Target, a transcriptional regulator of the MarR family: MNNIDPVELTKGLPGIPCPIAKTLDVISTKWTFLIIRDLLIEGTLRFSDLQKSMDGISPKTLSLRLKELESQGIITRKVYPEVPPRVEYTLTDKGKQLEGIFIELKRFGLSL

Starting design, a 94-residue minibinder: MRREREFKLSREGIERVVREFGVDEDIKRATLDVEVLENGEVSFALFLFLKDGSDDYAQVLLDQRADDPDLEKAENADEALEAAIDYYKEKVLR

Predicted structure:
């Protein structure tokens, strides 16, 4: 477990955006953080489960956010060959790496 | 960012969805959304809005990725729905 020098956390590379800013672009949009949080807690969820936990989100907005997360490799979609159809969403291994970040965000939030 | 096509289903289209997919809720309206993704796949989703639900809540019946030219070429709700049903029966249920 190597500690990262705080100055290293903020350094960018020439022509490459700050890595922290890239992470924030993924997790800080209005609904995206809640989707990731729910999947970290529950593991696998249906569309309707996510919609119910996010009061006020339209189904079109939720669908868009799920497509974005899938395209970023953060979640995966599982289709079951059933009638009626069943579709579930799960974090990828890449998406699960966000767990430590969410834990530290919660720790800080509790200290306020 | 990518443009999404939204096909509003007719009453007859909704009745077909109920029959083909065994939906046992009363459906107020339904849309079939189709988008061609950057990787060339077609993303499509069928949204069902229930009579006893708000307009902001829908059941998502399909949420699929397909390499399906009939979905890409669809010009109306009937063509899009037929292509979506055929895809599900032939490629998902098989």
């Amino acid at each position: 477990m190597n500690n990262i020098d705080p100055v290293e956390l903020t350094k960018g590379l020439p022509g490459i955006p700050c890595p922290i800013a890239k992470t924030l672009d993924v997790i800080s949009t209005k609904w995206t953080f809640l989707i990731i949080r729910d999947l970290l807690i529950e593991g696998t969820l249906r569309f309707s489960d996510l919609q119910k936990s996010m009061d006020g989100i339209s189904p079109k907005t939720l669908s868009l956010r799920l497509k974005e997360l899938e395209s970023q490799g953060i979640i995966t979609r599982k289709v079951y060959p059933e009638v009626p159809p069943r579709v579930e969403y799960t974090l990828t291994d890449k998406g699960k790496q966000l767990e430590g970040i969410f834990i530290e965000l919660k720790r800080f939030g509790l200290s306020l | 960012m990518r443009r999404e096509r939204e096909f509003k289903l007719s009453r007859e289209g909704i009745e077909r969805v109920v029959r083909e997919f065994g939906v046992d809720e009363d459906i107020k309206r339904a849309t079939l959304d189709v988008e061609v993704l950057e990787n060339g796949e077609v993303s499509f989703a069928l949204f069902l809005f229930l009579k006893d639900g708000s307009d902001d809540y829908a059941q998502v019946l399909l949420d699929q990725r397909a390499d399906d030219p009939d979905l890409e070429k669809a010009e109306n709700a009937d063509e899009a729905l037929e292509a979506a049903i055929d895809y599900y029966k032939e490629k998902v249920l098989r």

The site spans helices, strands and a loop of the target. The helices present F47, S48, Q51, K52, P59, K60, S63, K67 and E70, the strands present R77, V79, Y80, V87 and Y89, and the loop runs from P81 to P85. The starting binder meets this surface mainly with its own strands and final helix.

All structures and binding effects here are model predictions, and experiments might show otherwise. Each design is compared with the reference, the best design up to that point, which is initially the starting sequence.

## Design 1: E35D

With E35D, affinity for the target will probably stay about the same. E35, on the binder's second strand, forms a salt bridge with target K67. Aspartate keeps the charge but is one methylene shorter and makes no steady contact. The bridge from binder E6 to target K60 also disappears, while binder D63 gains packing against target R77. The lost bridges appear dispensable in this setting, and the reference is unchanged.

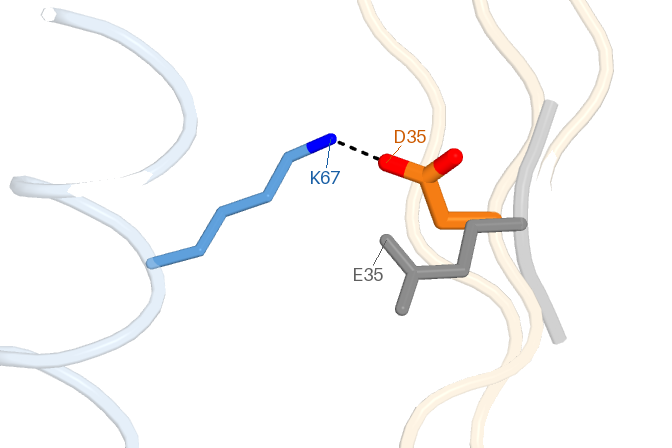
E35D beside target K67, with the old side chain in gray, the new one in orange and target residues in blue. The close-ups each come from a single predicted structure, whose polar contacts are dashed; only those that persist from model to model count as bonds in the text.

## Design 2: F21Y and F47H

Together, F21Y and F47H seem to hurt predicted binding. In the reference, F21 on the binder's first helix rests against target P85, and F47 on its third strand covers target P59, K60 and S63. The variant has no reliable bound pose. Both swaps make a hydrophobic ring more polar, which may weaken this packing, but their effects cannot be separated. Neither is kept.

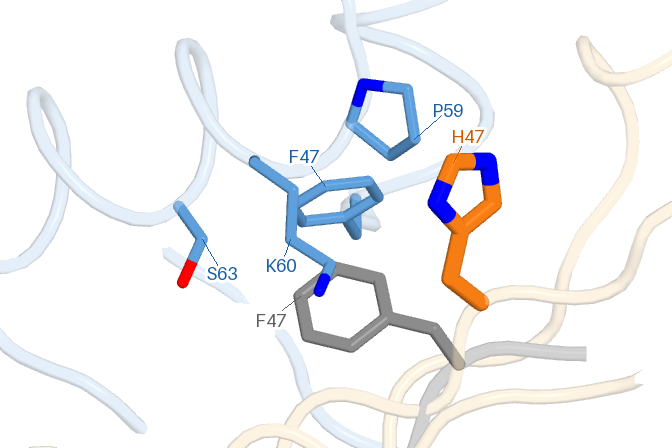
F47H, with the variant laid onto the earlier design's pose, near target F47, P59, K60 and S63.

## Design 3: Y57D

Following Y57D, the binder is expected to hold the target about as tightly as the reference. Y57 sits in a binder loop and lies against target Q51 and K52. Aspartate only grazes Q51 and forms no salt bridge with K52. The aromatic ring therefore seems to contribute little overall, and the swap is not retained.

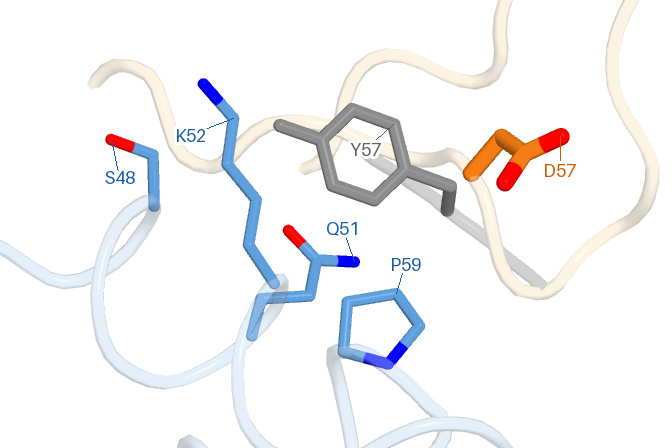
Y57D near target S48, Q51, K52 and P59.

## Design 4: L62Y

With L62Y, predicted affinity is essentially unchanged. L62, on the binder's fourth strand, has only marginal contact with target P85. In the variant the pose shifts, and tyrosine lies against target K67 and R77 while its backbone hydrogen-bonds to R77. Binder D63 loses its own backbone bond to R77, and packing on target K52 and K60 is reduced. The gains and losses plausibly cancel, and L62 stays.

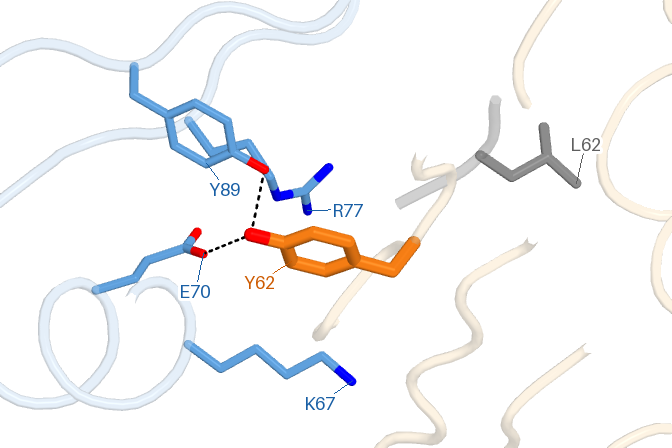
L62Y, with the old binder laid onto the new pose, near target K67, E70, R77 and Y89.

## Design 5: Y57Q

Y57Q appears to help binding in the model. Glutamine preserves the tyrosine's packing against target Q51 and K52 and adds a hydrogen bond to Q51. Its amide sits on a longer arm than the carboxylate of the aspartate tried earlier, which may explain the better fit. The gain comes even though binder D33 loses its salt bridge to target K60. This design becomes the reference.

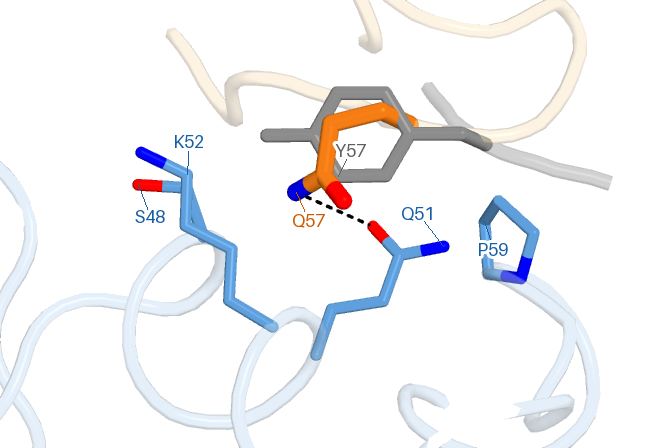
Y57Q near target S48, Q51, K52 and P59.

## Design 6: F49Y

After F49Y, the binder is predicted to bind less tightly. F49, on the binder's third strand, packs against target P59. Tyrosine loses that contact and only brushes target K60, and binder Q57 comes away from target K52. The added hydroxyl may be poorly suited to the nonpolar surface around the proline, and a restored bridge from binder D33 to target K60 does not compensate. F49 is retained.

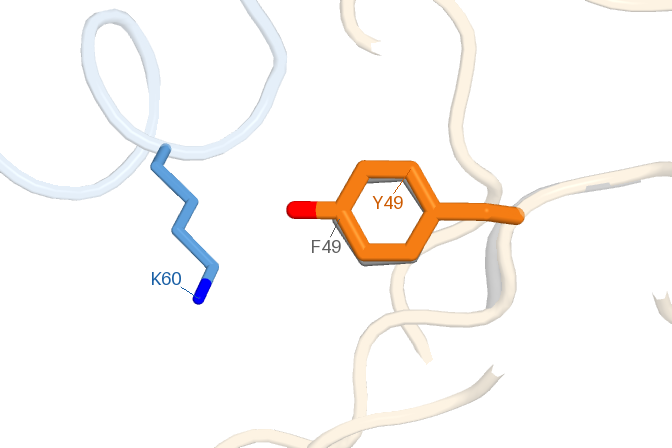
F49Y, with the old binder laid onto the new pose, near target K60.

## Design 7: Q64S and R65K

With Q64S and R65K combined, affinity will probably increase. On the binder's fourth strand, Q64 hydrogen-bonds to target R77 and packs on V79, while R65 bridges to target E70 but also presses its positive charge against R77. Both replacements make only slight contact with the target.

Binder D63 now forms a salt bridge with target R77 and packs against Y89, and binder V92 meets target V79. The bridge from binder E35 to target K67 is lost. Less crowding and repulsion around R77 may account for the gain, although neither swap can be credited alone. Both enter the reference.

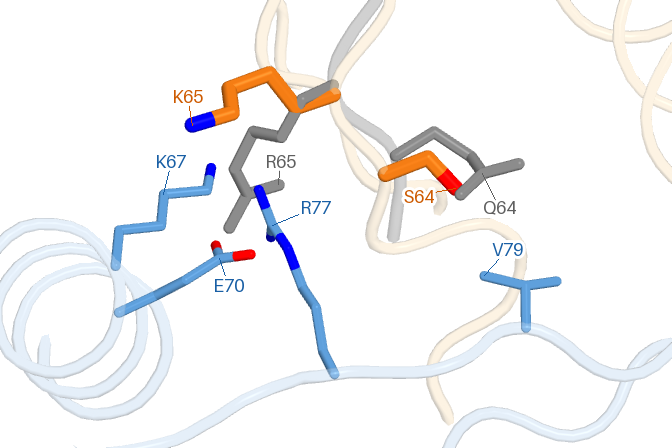
Q64S and R65K near target K67, E70, R77 and V79.

## Design 8: F49Y on the updated reference

In this background, F49Y seems to hurt predicted binding severely. This time tyrosine packs on target P59 just as phenylalanine does, so the contacts do not explain the drop. A cost of burying the hydroxyl is one possibility that fits both backgrounds. F49 again stays.

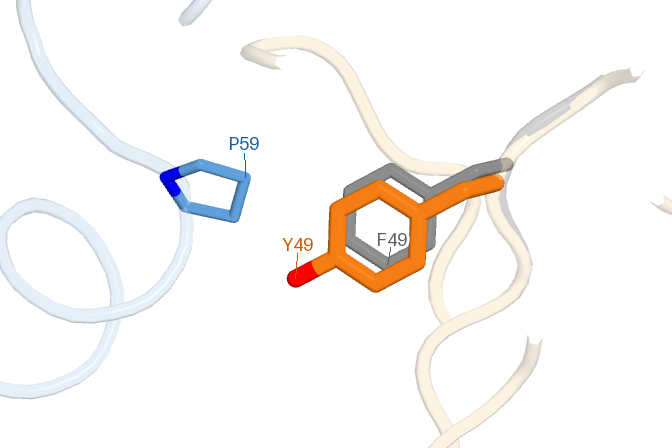
F49Y beside target P59.

## Design 9: V18K

Following V18K, the binder is expected to bind more weakly. Position 18 lies in the binder's first helix, and neither side chain makes steady contact with the target. Binder Y88, however, loses its hydrogen bond to the backbone of target E82. A long, charged residue in place of valine may disturb the binder's own packing and so affect the interface indirectly. The swap is dropped.

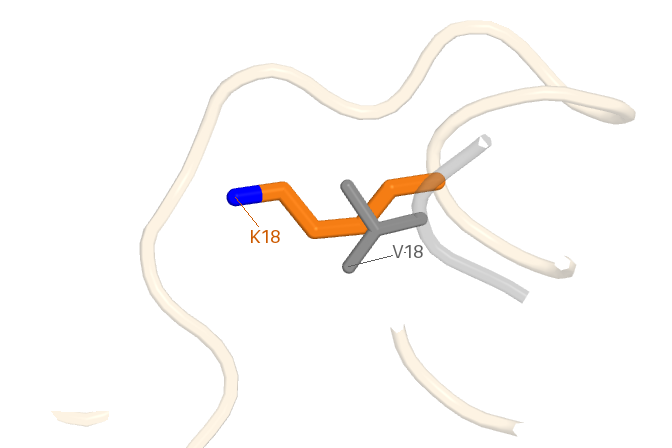
V18K, with no target residue close enough to be drawn.

## Design 10: Q57N

With Q57N, affinity will probably decrease. In the current reference, binder Q57 packs against target Q51, although its earlier hydrogen bond is no longer evident. Asparagine makes no steady contact, and neighboring A58 loses its backbone hydrogen bond to target Q51. As with aspartate, the side chain seems too short to engage this helix. Q57 is kept.

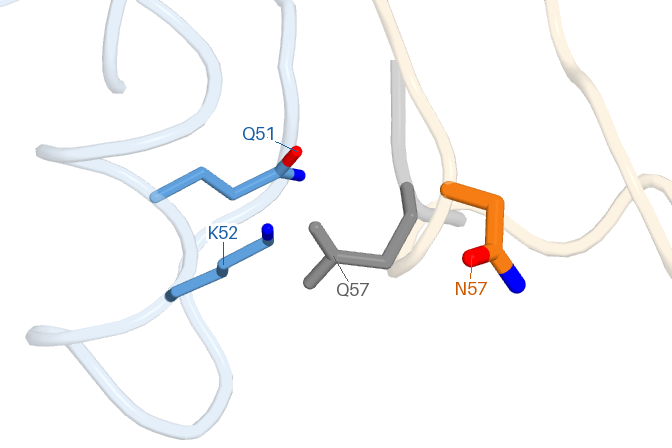
Q57N near target Q51 and K52.

## Design 11: L61I

L61I appears neutral for predicted binding. Leucine and isoleucine both pack against target P85 from the binder's fourth strand, suggesting that this hydrophobic contact tolerates a change in branching. Binder E35 regains its bridge to target K67 without a clear benefit. The reference keeps L61.

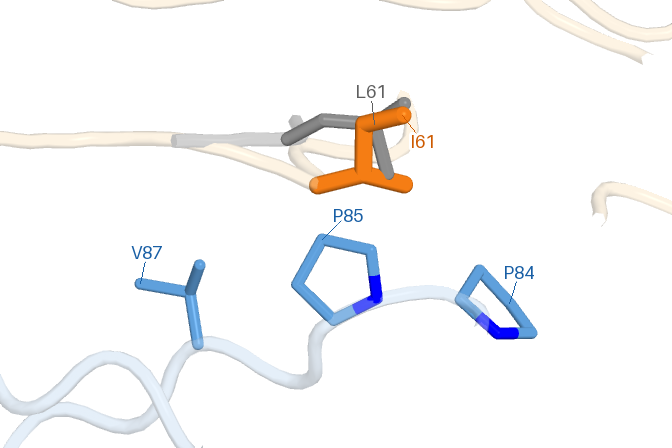
L61I near target P84, P85 and V87.

## Design 12: L93G

After L93G, the binder is predicted to bind far less tightly. L93, near the end of the binder's third helix, rests on P81 in the target's loop. With glycine, the model finds no dependable pose. Removing the side chain eliminates a hydrophobic contact and may also loosen the helix that carries binder Y88 and V92. The swap is discarded.

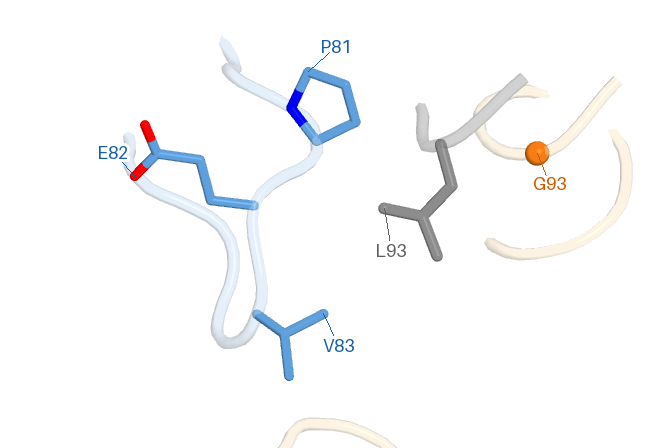
L93G near target P81, E82 and V83.

## Design 13: G22M

With G22M, expected affinity falls sharply. G22 lies in a binder loop that skims target V83 and P84. Methionine packs against V83, but binder S43 loses its hydrogen bond to target K67 and binder Q57 leaves target Q51. Glycine may permit a backbone turn or a close approach that a side chain disrupts, outweighing the new contact. G22 remains.

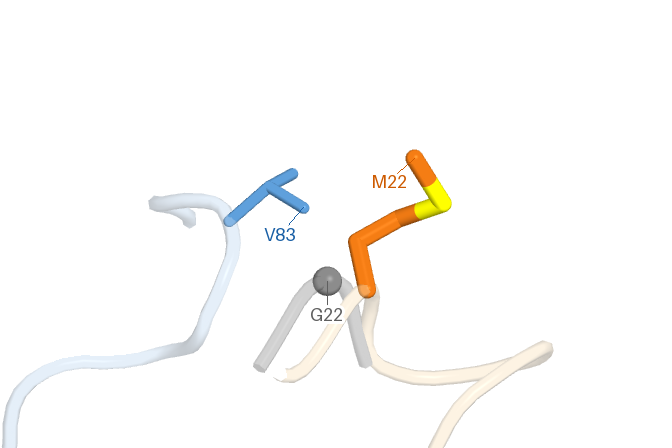
G22M beside target V83.

## Design 14: S64L

S64L seems to weaken modelled binding. Binder S64 sits at the edge of contact with target R77 and V79, whereas leucine packs directly on V79. Binder V92 then loses that same partner, and binder K65 ends up near the like-charged target R77. The contacts of binder D63 with target Y89 and binder Y88 with target E82 are also lost. Bulk at position 64 may displace more useful interactions, consistent with the gain seen when glutamine was replaced alongside R65. S64 is retained.

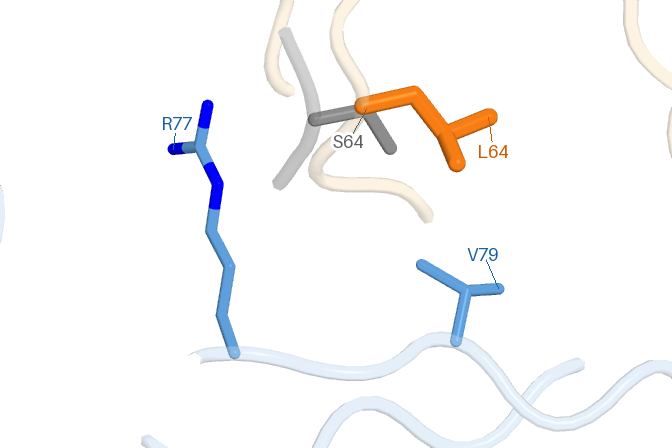
S64L near target R77 and V79.

## Design 15: G22N

Following G22N, the binder is expected to bind much more weakly. Glycine lies just within reach of target V83 and P84, but the asparagine variant yields no trustworthy pose. A polar and a hydrophobic replacement have now both fared badly, which points to a need for glycine's small size or flexibility. The reference is unchanged.

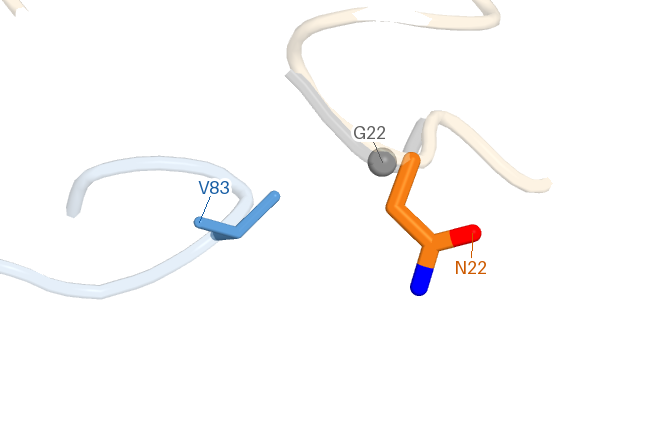
G22N beside target V83.

## Design 16: Q59Y

With Q59Y, affinity will probably decrease substantially. Q59, on the binder's fourth strand, lightly touches target S48, while tyrosine finds no steady partner. Binder Q57 and A58 lose their contacts with target Q51, and binder D63 no longer packs on target Y89. The large ring may unseat this strand and the preceding loop, and added packing on target K60 does not make up for it. Q59 stays.

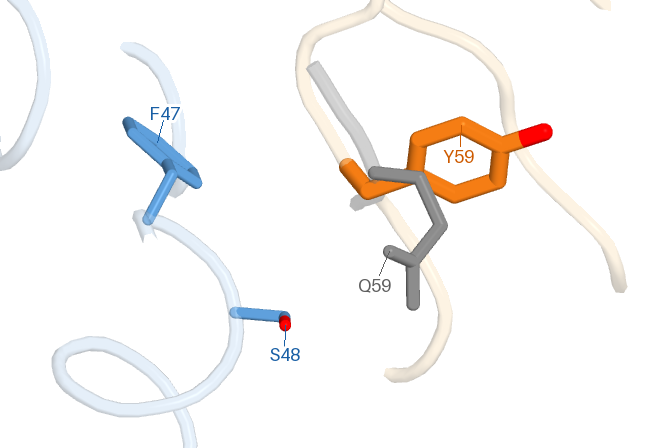
Q59Y near target F47 and S48.

## Design 17: S43D

S43D appears to help predicted binding greatly. S43, on the binder's third strand, hydrogen-bonds to target K67. Aspartate packs against K67 and forms a salt bridge with target R77, while binder E35 recovers its bridge to K67. The new carboxylate also lies near the like-charged target E70, but attraction to the neighboring basic residues evidently outweighs that cost. This design becomes the reference.

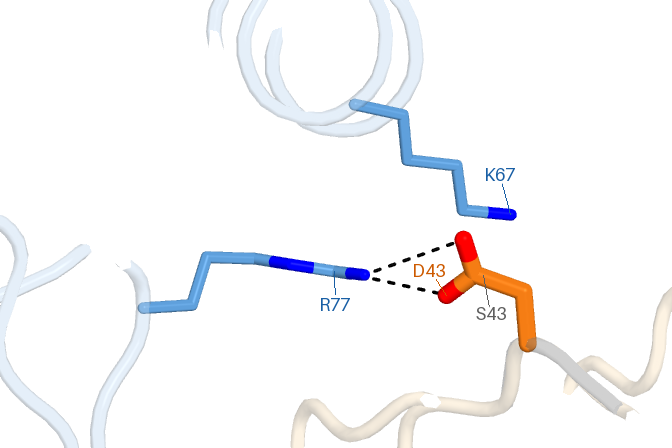
S43D near target K67 and R77.

## Design 18: D43S and Y88F

After D43S and Y88F, the binder is predicted to bind far less tightly. Serine at binder position 43 restores the hydrogen bond to target K67 but gives up the salt bridge to R77. On the binder's third helix, F88 still packs against target P85 but lacks the hydroxyl that bonds to the backbone of target E82. Undoing S43D could account for much of the drop, so the cost of Y88F alone is unresolved. Neither swap is kept.

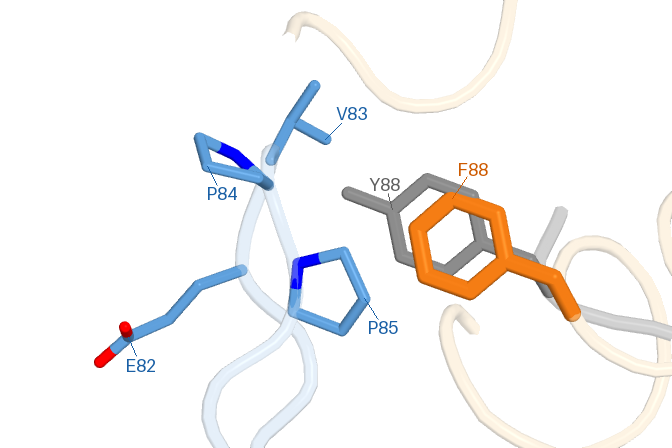
Y88F near target E82, V83, P84 and P85.

## Final design

Design 17 is the best overall and carries S43D, Y57Q, Q64S and R65K. Its interface is modelled with confidence, and its predicted binding is far better than that of the starting design.

Final sequence: MRREREFKLSREGIERVVREFGVDEDIKRATLDVEVLENGEVDFALFLFLKDGSDDQAQVLLDSKADDPDLEKAENADEALEAAIDYYKEKVLR

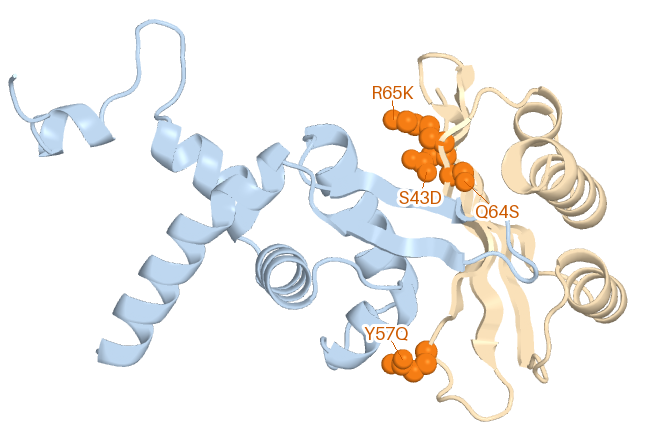
The final complex, with the target in pale blue, the binder in pale orange and side chains that differ from the start as orange spheres.

## What the target wants

The predictions favor negative charge around target R77, supplied by binder D43 and D63, with D63 also hydrogen-bonding to target Y89. They favor a small residue at binder position 64, paired with lysine rather than arginine at 65. The bridges from binder E35 to target K67 and from binder E6 to target K60 appear less important.

Hydrophobic packing carries much of the remaining modelled interface. Binder F47, F49, A58 and V60 cover the patch formed by target F47 and P59. Binder F21, L61 and Y88 meet target P85, and binder V92 and L93 meet target P81. Isoleucine serves as well as leucine at 61, and the hydroxyl of Y88 reaches the backbone of target E82, although its value is not tested alone.

Near target Q51, the predictions prefer glutamine at binder position 57, though its side-chain contact does not persist in the final model, where the backbones of binder D56 and A58 hold Q51. Elsewhere on the binder, they argue against replacing G22, putting lysine at 18, adding a hydroxyl at 49, making the rings at 21 and 47 more polar together, placing tyrosine at 59 or leucine at 64, and removing the side chain at 93.